# Mutating a minibinder against a mannose-6-phosphate isomerase domain protein

The target is a mannose-6-phosphate isomerase type II C-terminal domain-containing protein from a marine sediment metagenome.

Target sequence: MSQEVTRPWGSYRVLETGENYQIKILTINPKSRLSDQRHKYRGETWTPVNGVLKVNLQEHVTPIAPGRSLSIERGAWHRLENQSNNPIQVIEIQYGTNFDENDVERRADDYGRVD

Starting binder: DLFGLTPEEMAERIYEAAEEAFLDIMKKNKGEMSDEKYKKIVKDFYESHSKIVAKILKALKALQ

Structure prediction before any mutation:
């Protein structure tokens, strides 16, 4: 079964992997953000469950209320942030043919993971 | 329940948003694959509806 994977910004767990989709639940720590990143082979949807998710998508910043979703096209620069004092859970659904965790290009990261 | 949704209602809402996004993404990528491959991917996604909802629902219930 899926295992919790730790990241500097929080953690995630894979809920299901199909042939052309993958579903994750993320926990984003208080006052934390993911890297500013894009993916070559997948698109995504992001739905916060219990807090407001701030998303910078192609330089447009939008707060996403719980139960509302935002779609991220393949190749689009995006950065997800939890600005609150509580952890939030977010359901991510990925679409494509390749969900390798190495399919990531970062241009900014609070944790030094940019090359 | 932040918006008065049950976990079941939230899971279906998440699936519906995912389905809309999936179809939009597949439509934009259609020229990168054969018609037969496109139809199979779309069919397999729709056939996965119950599994997707069940997995999301299980995760949402674990948060409560």
């Amino acid at each position: 079964m899926s295992q919790e994977v730790t990241r500097p910004w929080g953690s995630y767990r894979v809920l299901e992997t199909g042939e052309n989709y993958q579903i994750k639940i993320l926990t984003i720590n208080p006052k934390s953000r993911l890297s500013d990143q894009r993916h070559k082979y997948r698109g995504e949807t992001w739905t916060p469950v219990n807090g407001v998710l701030k998303v910078n998508l192609q330089e447009h910043v939008t707060p996403i209320a719980p139960g509302r979703s935002l779609s991220i096209e393949r190749g689009a620069w995006h950065r997800l942030e939890n600005q609150s004092n509580n952890p939030i859970q977010v359901i991510e659904i990925q679409y494509g043919t390749n969900f390798d965790e190495n399919d990531v290009e970062r241009r900014a990261d609070d944790y030094g993971r940019v090359d | 329940d932040l918006f008065g949704l049950t976990p079941e209602e939230m899971a279906e809402r998440i699936y519906e948003a995912a389905e809309e996004a999936f179809l939009d993404i597949m439509k934009k990528n259609k020229g990168e694959m054969s018609d037969e491959k496109y139809k199979k991917i779309v069919k397999d996604f729709y056939e996965s509806h119950s599994k997707i909802v069940a997995k999301i629902l299980k995760a949402l219930k674990a948060l409560q």

All structures and binding effects described here are computed, not measured.

## Candidate 1: F3S + E32S + K55R + L63V

These mutations, placed in the starting baseline, are predicted to be very unfavorable to binding. In the baseline, F3 rests on target P66, E32 and K55 form salt bridges with target R74 and E16, and L63 meets target I25 and Q89. The variant has no reliable modelled position on the target, so the loss cannot be traced to any one mutation.

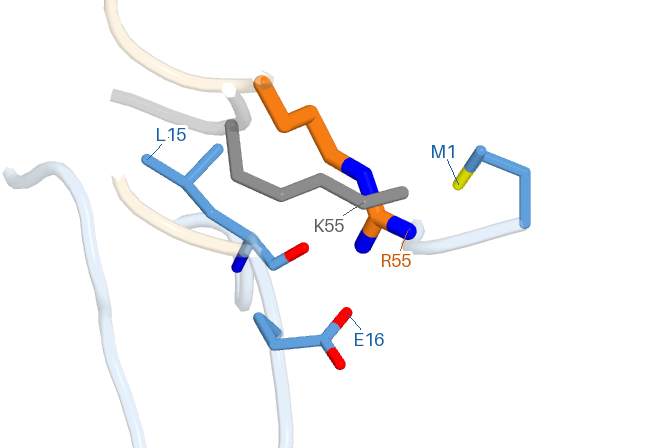
K55R near target M1, L15 and E16, overlaid on the baseline pose, with the old side chain gray, the new one orange and target residues blue. Throughout, dashed lines are the polar contacts of just the one model drawn; the text counts only contacts that most of the models share.

## Candidate 2: M10T + A21G + I41T + S48D

Predicted affinity after these mutations is reduced. The binder shifts, T10 loses the methionine's contact with target G67, and T41 only grazes target N20 and Y21. G21 gains a backbone hydrogen bond to target S71. D48 keeps the hydrogen bond to target Y21 but brings a negative charge close to target E16. Repulsion and lost packing may both contribute.

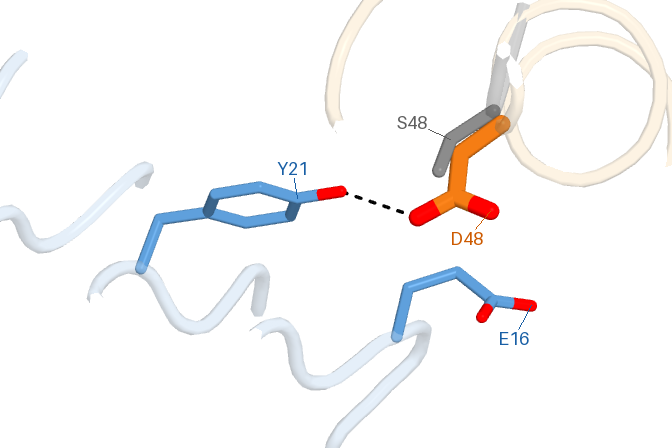
S48D with target E16 and Y21, the old binder overlaid on the new pose.

## Candidate 3: E32L

Of the baseline and the E32L variant, the baseline is predicted to bind far better. E32, on the first helix, pairs with target R74, whereas the uncharged leucine finds no lasting partner. Because this mutation stands alone, it suggests that the salt bridge is a major support of the interface.

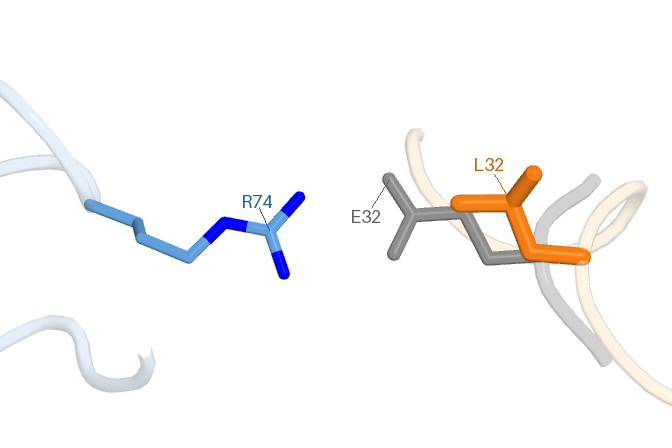
E32L beside target R74.

## Candidate 4: A21V + K51P + I56L + L60A

In this mutant, predicted binding is greatly diminished. The original residues contact target T45, E16, I91 and V49, respectively, but the variant cannot be placed with confidence. Proline may disrupt the second helix, and it cannot replace the salt bridge from K51 to target E16, although no single cause is isolated.

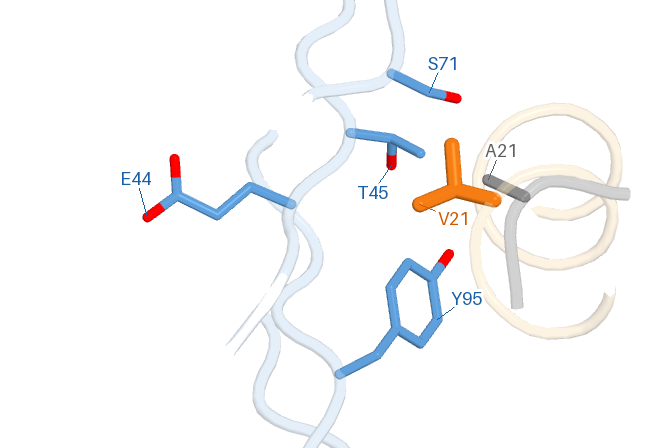
A21V near target T45, S71 and Y95, overlaid on the baseline pose.

## Candidate 5: A21G

The predictions suggest that A21G is favorable to binding. The alanine, on the first helix, lies against target T45, while glycine only brushes target S71 and Y95. Hydrogen bonds from A18 to target Y95 and from S48 to target Y21 disappear, so the contacts do not explain the gain. A21G, which also appeared among the mutations of candidate 2, enters the baseline.

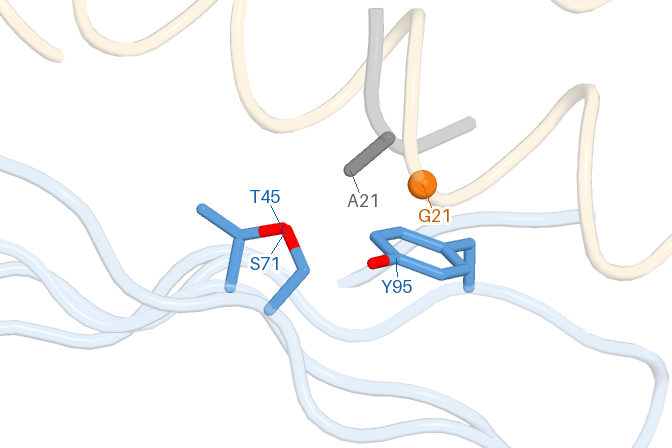
A21G with target T45, S71 and Y95.

## Candidate 6: I25V + N29L + F45R + I56L

Modelled affinity is reduced by this combination. Binder I25 reaches target G43, E73 and Y95, but the shorter valine retains only Y95. L29 trades a hydrogen bond to target R74 for packing, and L56 settles against target I91. On the second helix, R45 largely gives up the phenylalanine's contact with target Y21. Thinner packing around the target's tyrosines is a plausible cause.

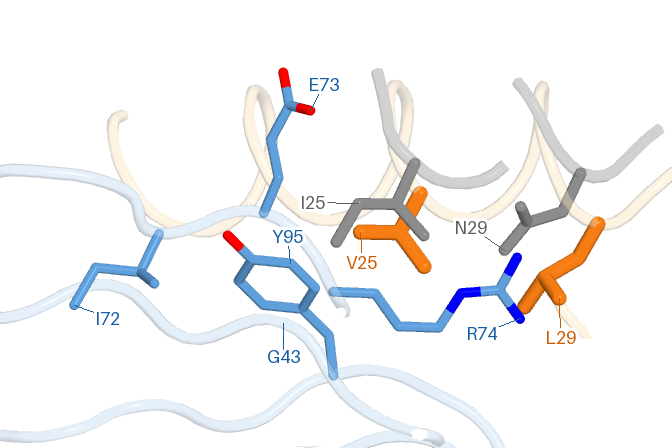
I25V + N29L with target G43, E73, R74 and Y95.

## Candidate 7: A17L + E32Y

Between this variant and the baseline, the predictions strongly favor the baseline. Leucine extends from position 17, where alanine made little contact, to the target's G67, R68 and S69 loop. Y32, however, scarcely reaches target R74, and N29 loses its hydrogen bond to that arginine. As with E32L, the missing salt bridge probably matters.

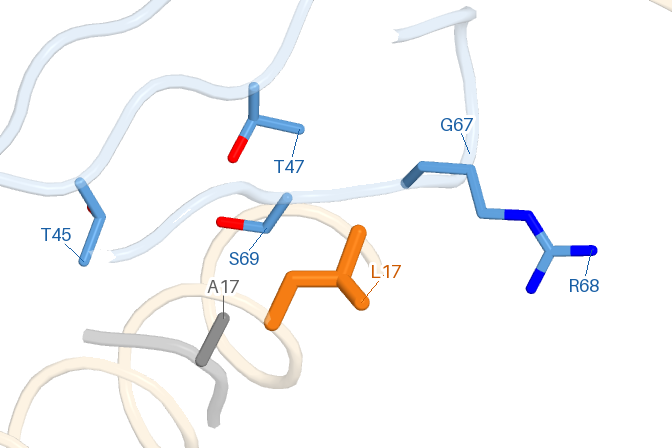
A17L with target T45, G67, R68 and S69.

## Candidate 8: L2N + F3R + A17M + N29L

This mutant shows greatly diminished binding in the model. In the binder's opening loop, N2 leaves target V49 and hydrogen-bonds to the backbone of target P66, while R3 abandons the phenylalanine's contacts with target N50 and P66. M17 meets target S69, and L29 again replaces the hydrogen bond to target R74 with packing. The new contacts may not make up for the loop's lost hydrophobic ones.

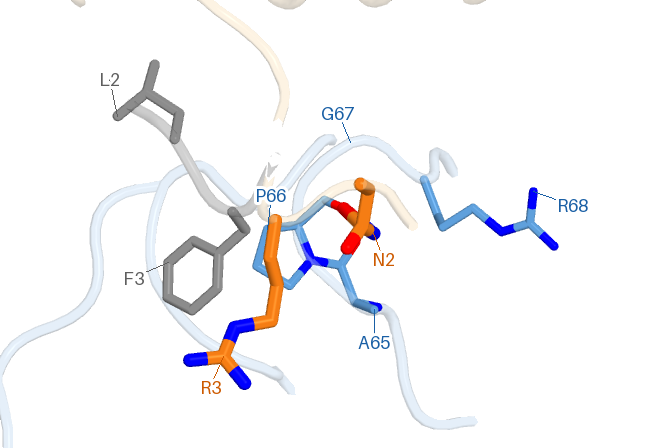
L2N + F3R near target P66 and G67, the old binder overlaid on the new pose.

## Candidate 9: A17S + K51M

It seems from the predictions that this pair is unfavorable to binding. S17 adds a hydrogen bond to target S69. M51 lies against target E16 and Y21 but cannot keep the lysine's salt bridge with E16. That lost charge pair is a likely cost, though neither mutation is tested alone.

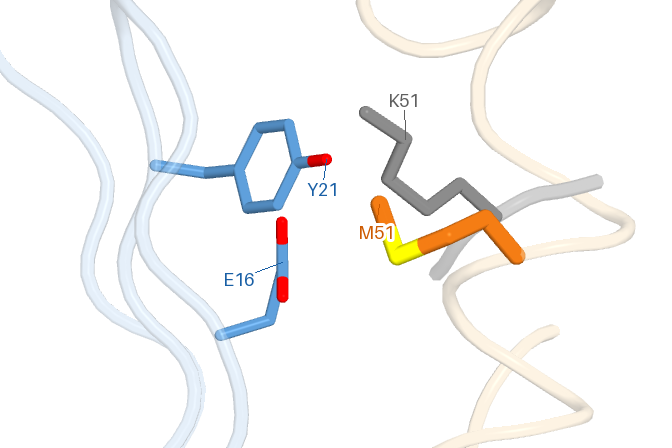
K51M with target E16 and Y21.

## Candidate 10: I25L + N29M

Affinity is predicted to improve with this pair. L25 keeps target Y95 and exchanges target G43 and E73 for R74. M29 gives up the hydrogen bond to target R74, leaving only light contact there and with target T97. That bond is apparently dispensable, and leucine may fit better against the arginine's hydrocarbon stem. Both mutations join the baseline.

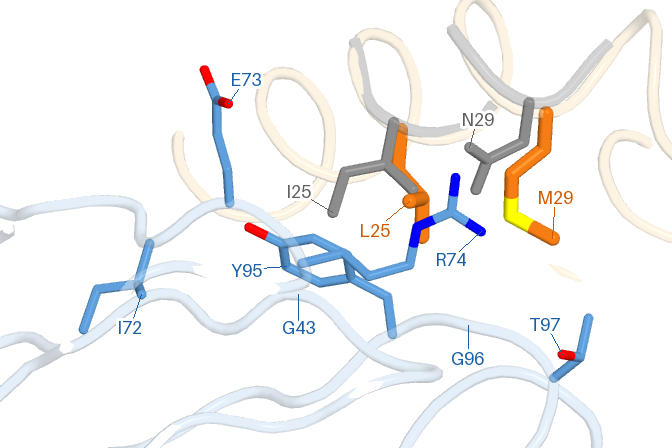
I25L + N29M with target E73, R74, Y95 and T97.

## Candidate 11: A17E

Neither the baseline nor the A17E variant is predicted to be the better binder. Glutamate makes fuller contact with target S69 than alanine does, but forms no salt bridge. Position 17 thus seems able to accept a larger residue without benefiting, and the baseline keeps alanine.

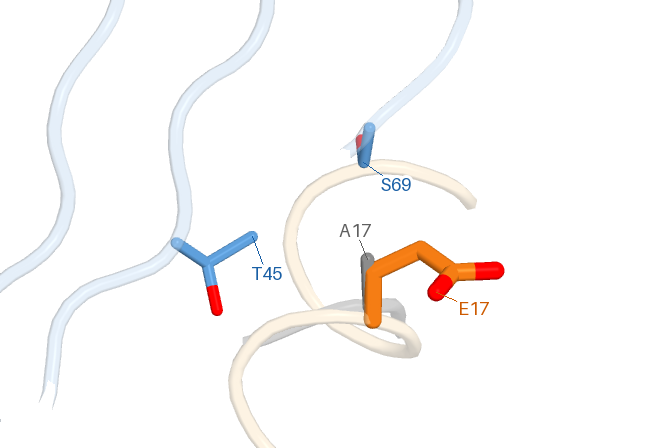
A17E with target T45 and S69.

## Candidate 12: K28D + D44S + H49A + K55T

In this mutant, computed binding is enhanced. K28 pairs with target E73, whereas D28 pairs with target R74, which E32 also engages. S44 removes a negative charge from beside target E19. T55 loses the salt bridge to target E16 but contacts target L15, E16 and I23. Position 49 has no steady target contact before or after. Better charge matching may explain the gain, but the credit is shared, and all four mutations pass into the baseline.

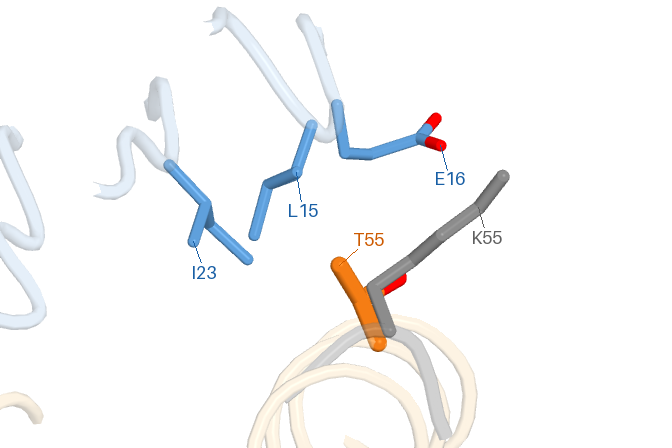
K55T with target L15, E16 and I23.

## Candidate 13: G21P + L63E

These mutations appear highly unfavorable to predicted binding. P21 presses against target S71 and Y95, but proline may distort the first helix. L63, near the end of the second helix, covers target I25, V49 and Q89, while glutamate keeps only Q89, to which it hydrogen-bonds. A charge probably suits this largely hydrophobic patch poorly.

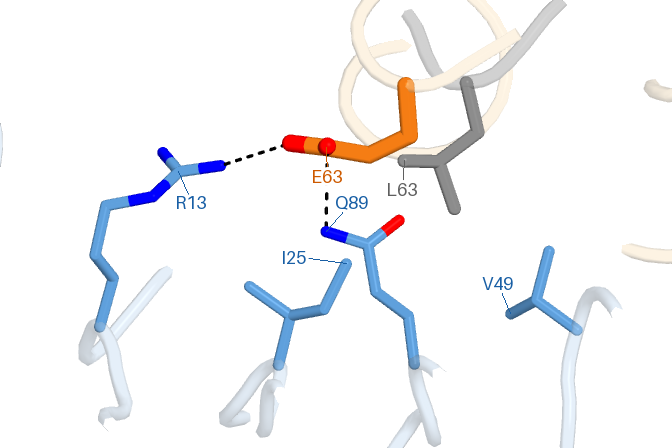
L63E with target I25, V49 and Q89.

## Candidate 14: L25M

Expected affinity after L25M is essentially unchanged. Methionine retains the leucine's contacts with target R42 and Y95 and swaps target R74 for G96. Either hydrophobic side chain seems to fill the site, and leucine stays in the baseline.

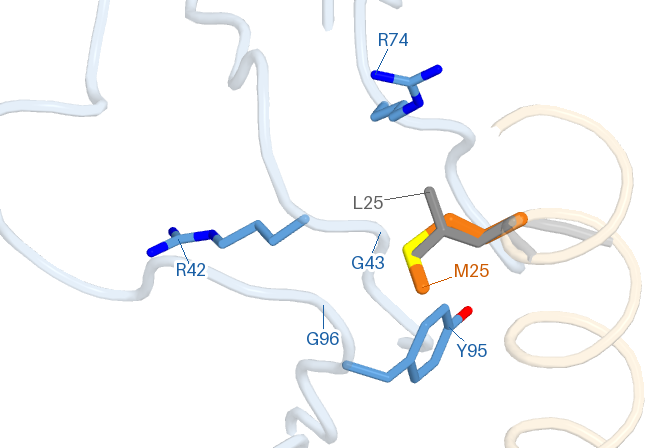
L25M with target R42, R74, Y95 and G96.

## Candidate 15: M10Q

The baseline and the M10Q variant are predicted to bind about equally well. Methionine touches target G67, while glutamine holds no steady contact, which suggests that this interaction contributes little. The baseline retains M10.

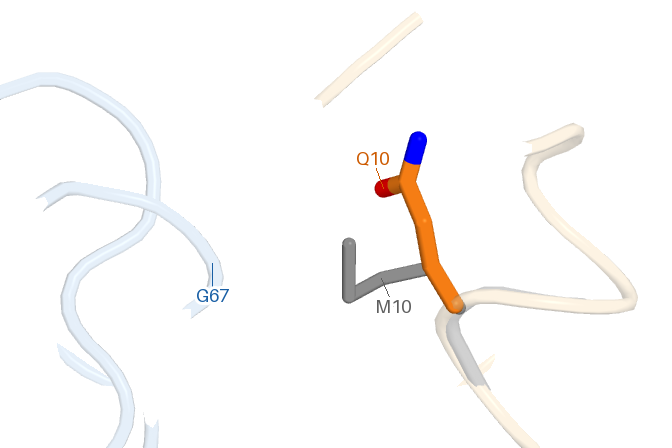
M10Q beside target G67.

## Candidate 16: F45L + I52Y

Predicted binding is diminished in this mutant. L45 loses the phenylalanine's light contacts with target N20, Y21 and Y95. I52 rests against both target Y21 and I23, but tyrosine keeps only Y21, and binder S48 also loses contact with that ring. The bulkier residue may fit these strands less well, though F45L could share the cost. The baseline is unchanged.

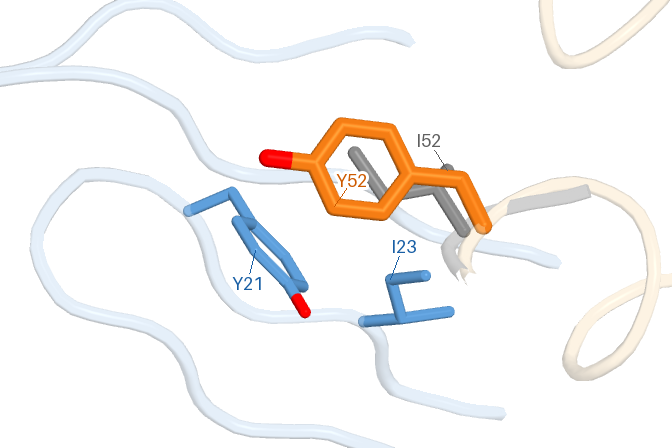
I52Y with target Y21 and I23.

## What the target wants from a binder

The best design overall is candidate 12, which carries A21G + I25L + K28D + N29M + D44S + H49A + K55T. It is predicted to bind far better than the starting binder, with a confidently modelled interface.

Final binder: DLFGLTPEEMAERIYEAAEEGFLDLMKDMKGEMSDEKYKKIVKSFYESASKIVATILKALKALQ

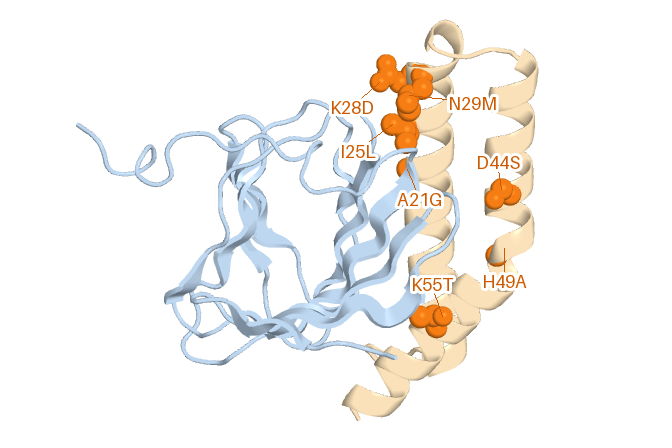
The final complex, with the target pale blue, the binder pale orange and side chains that differ from the start as orange spheres.

The predictions favor acidic residues facing target R74. The evidence is strongest for binder E32, while D28 is supported only as part of a group. On the second helix, they favor K51 opposite target E16 and a neutral residue at position 44, near target E19, although neither is tested alone.

Between these charged sites, the favored design lays mostly hydrophobic side chains across the target's strands. Binder A18, F22 and L25 meet target Y95, with methionine serving equally at position 25. Binder I52 covers target Y21 and I23, I56 meets target I93, and L60 and L63 cover the patch around target V49. In the opening loop, F3 rests on target P66. Glycine is preferred to alanine at position 21, while positions 10 and 17 tolerate glutamine and glutamate, respectively.

Above all, the predictions argue against removing the charge at binder position 32. More tentatively, since these mutations come in groups, they disfavor prolines within the helices, an acid at position 48 beside target E16, and polar or charged replacements for binder F3 and L63.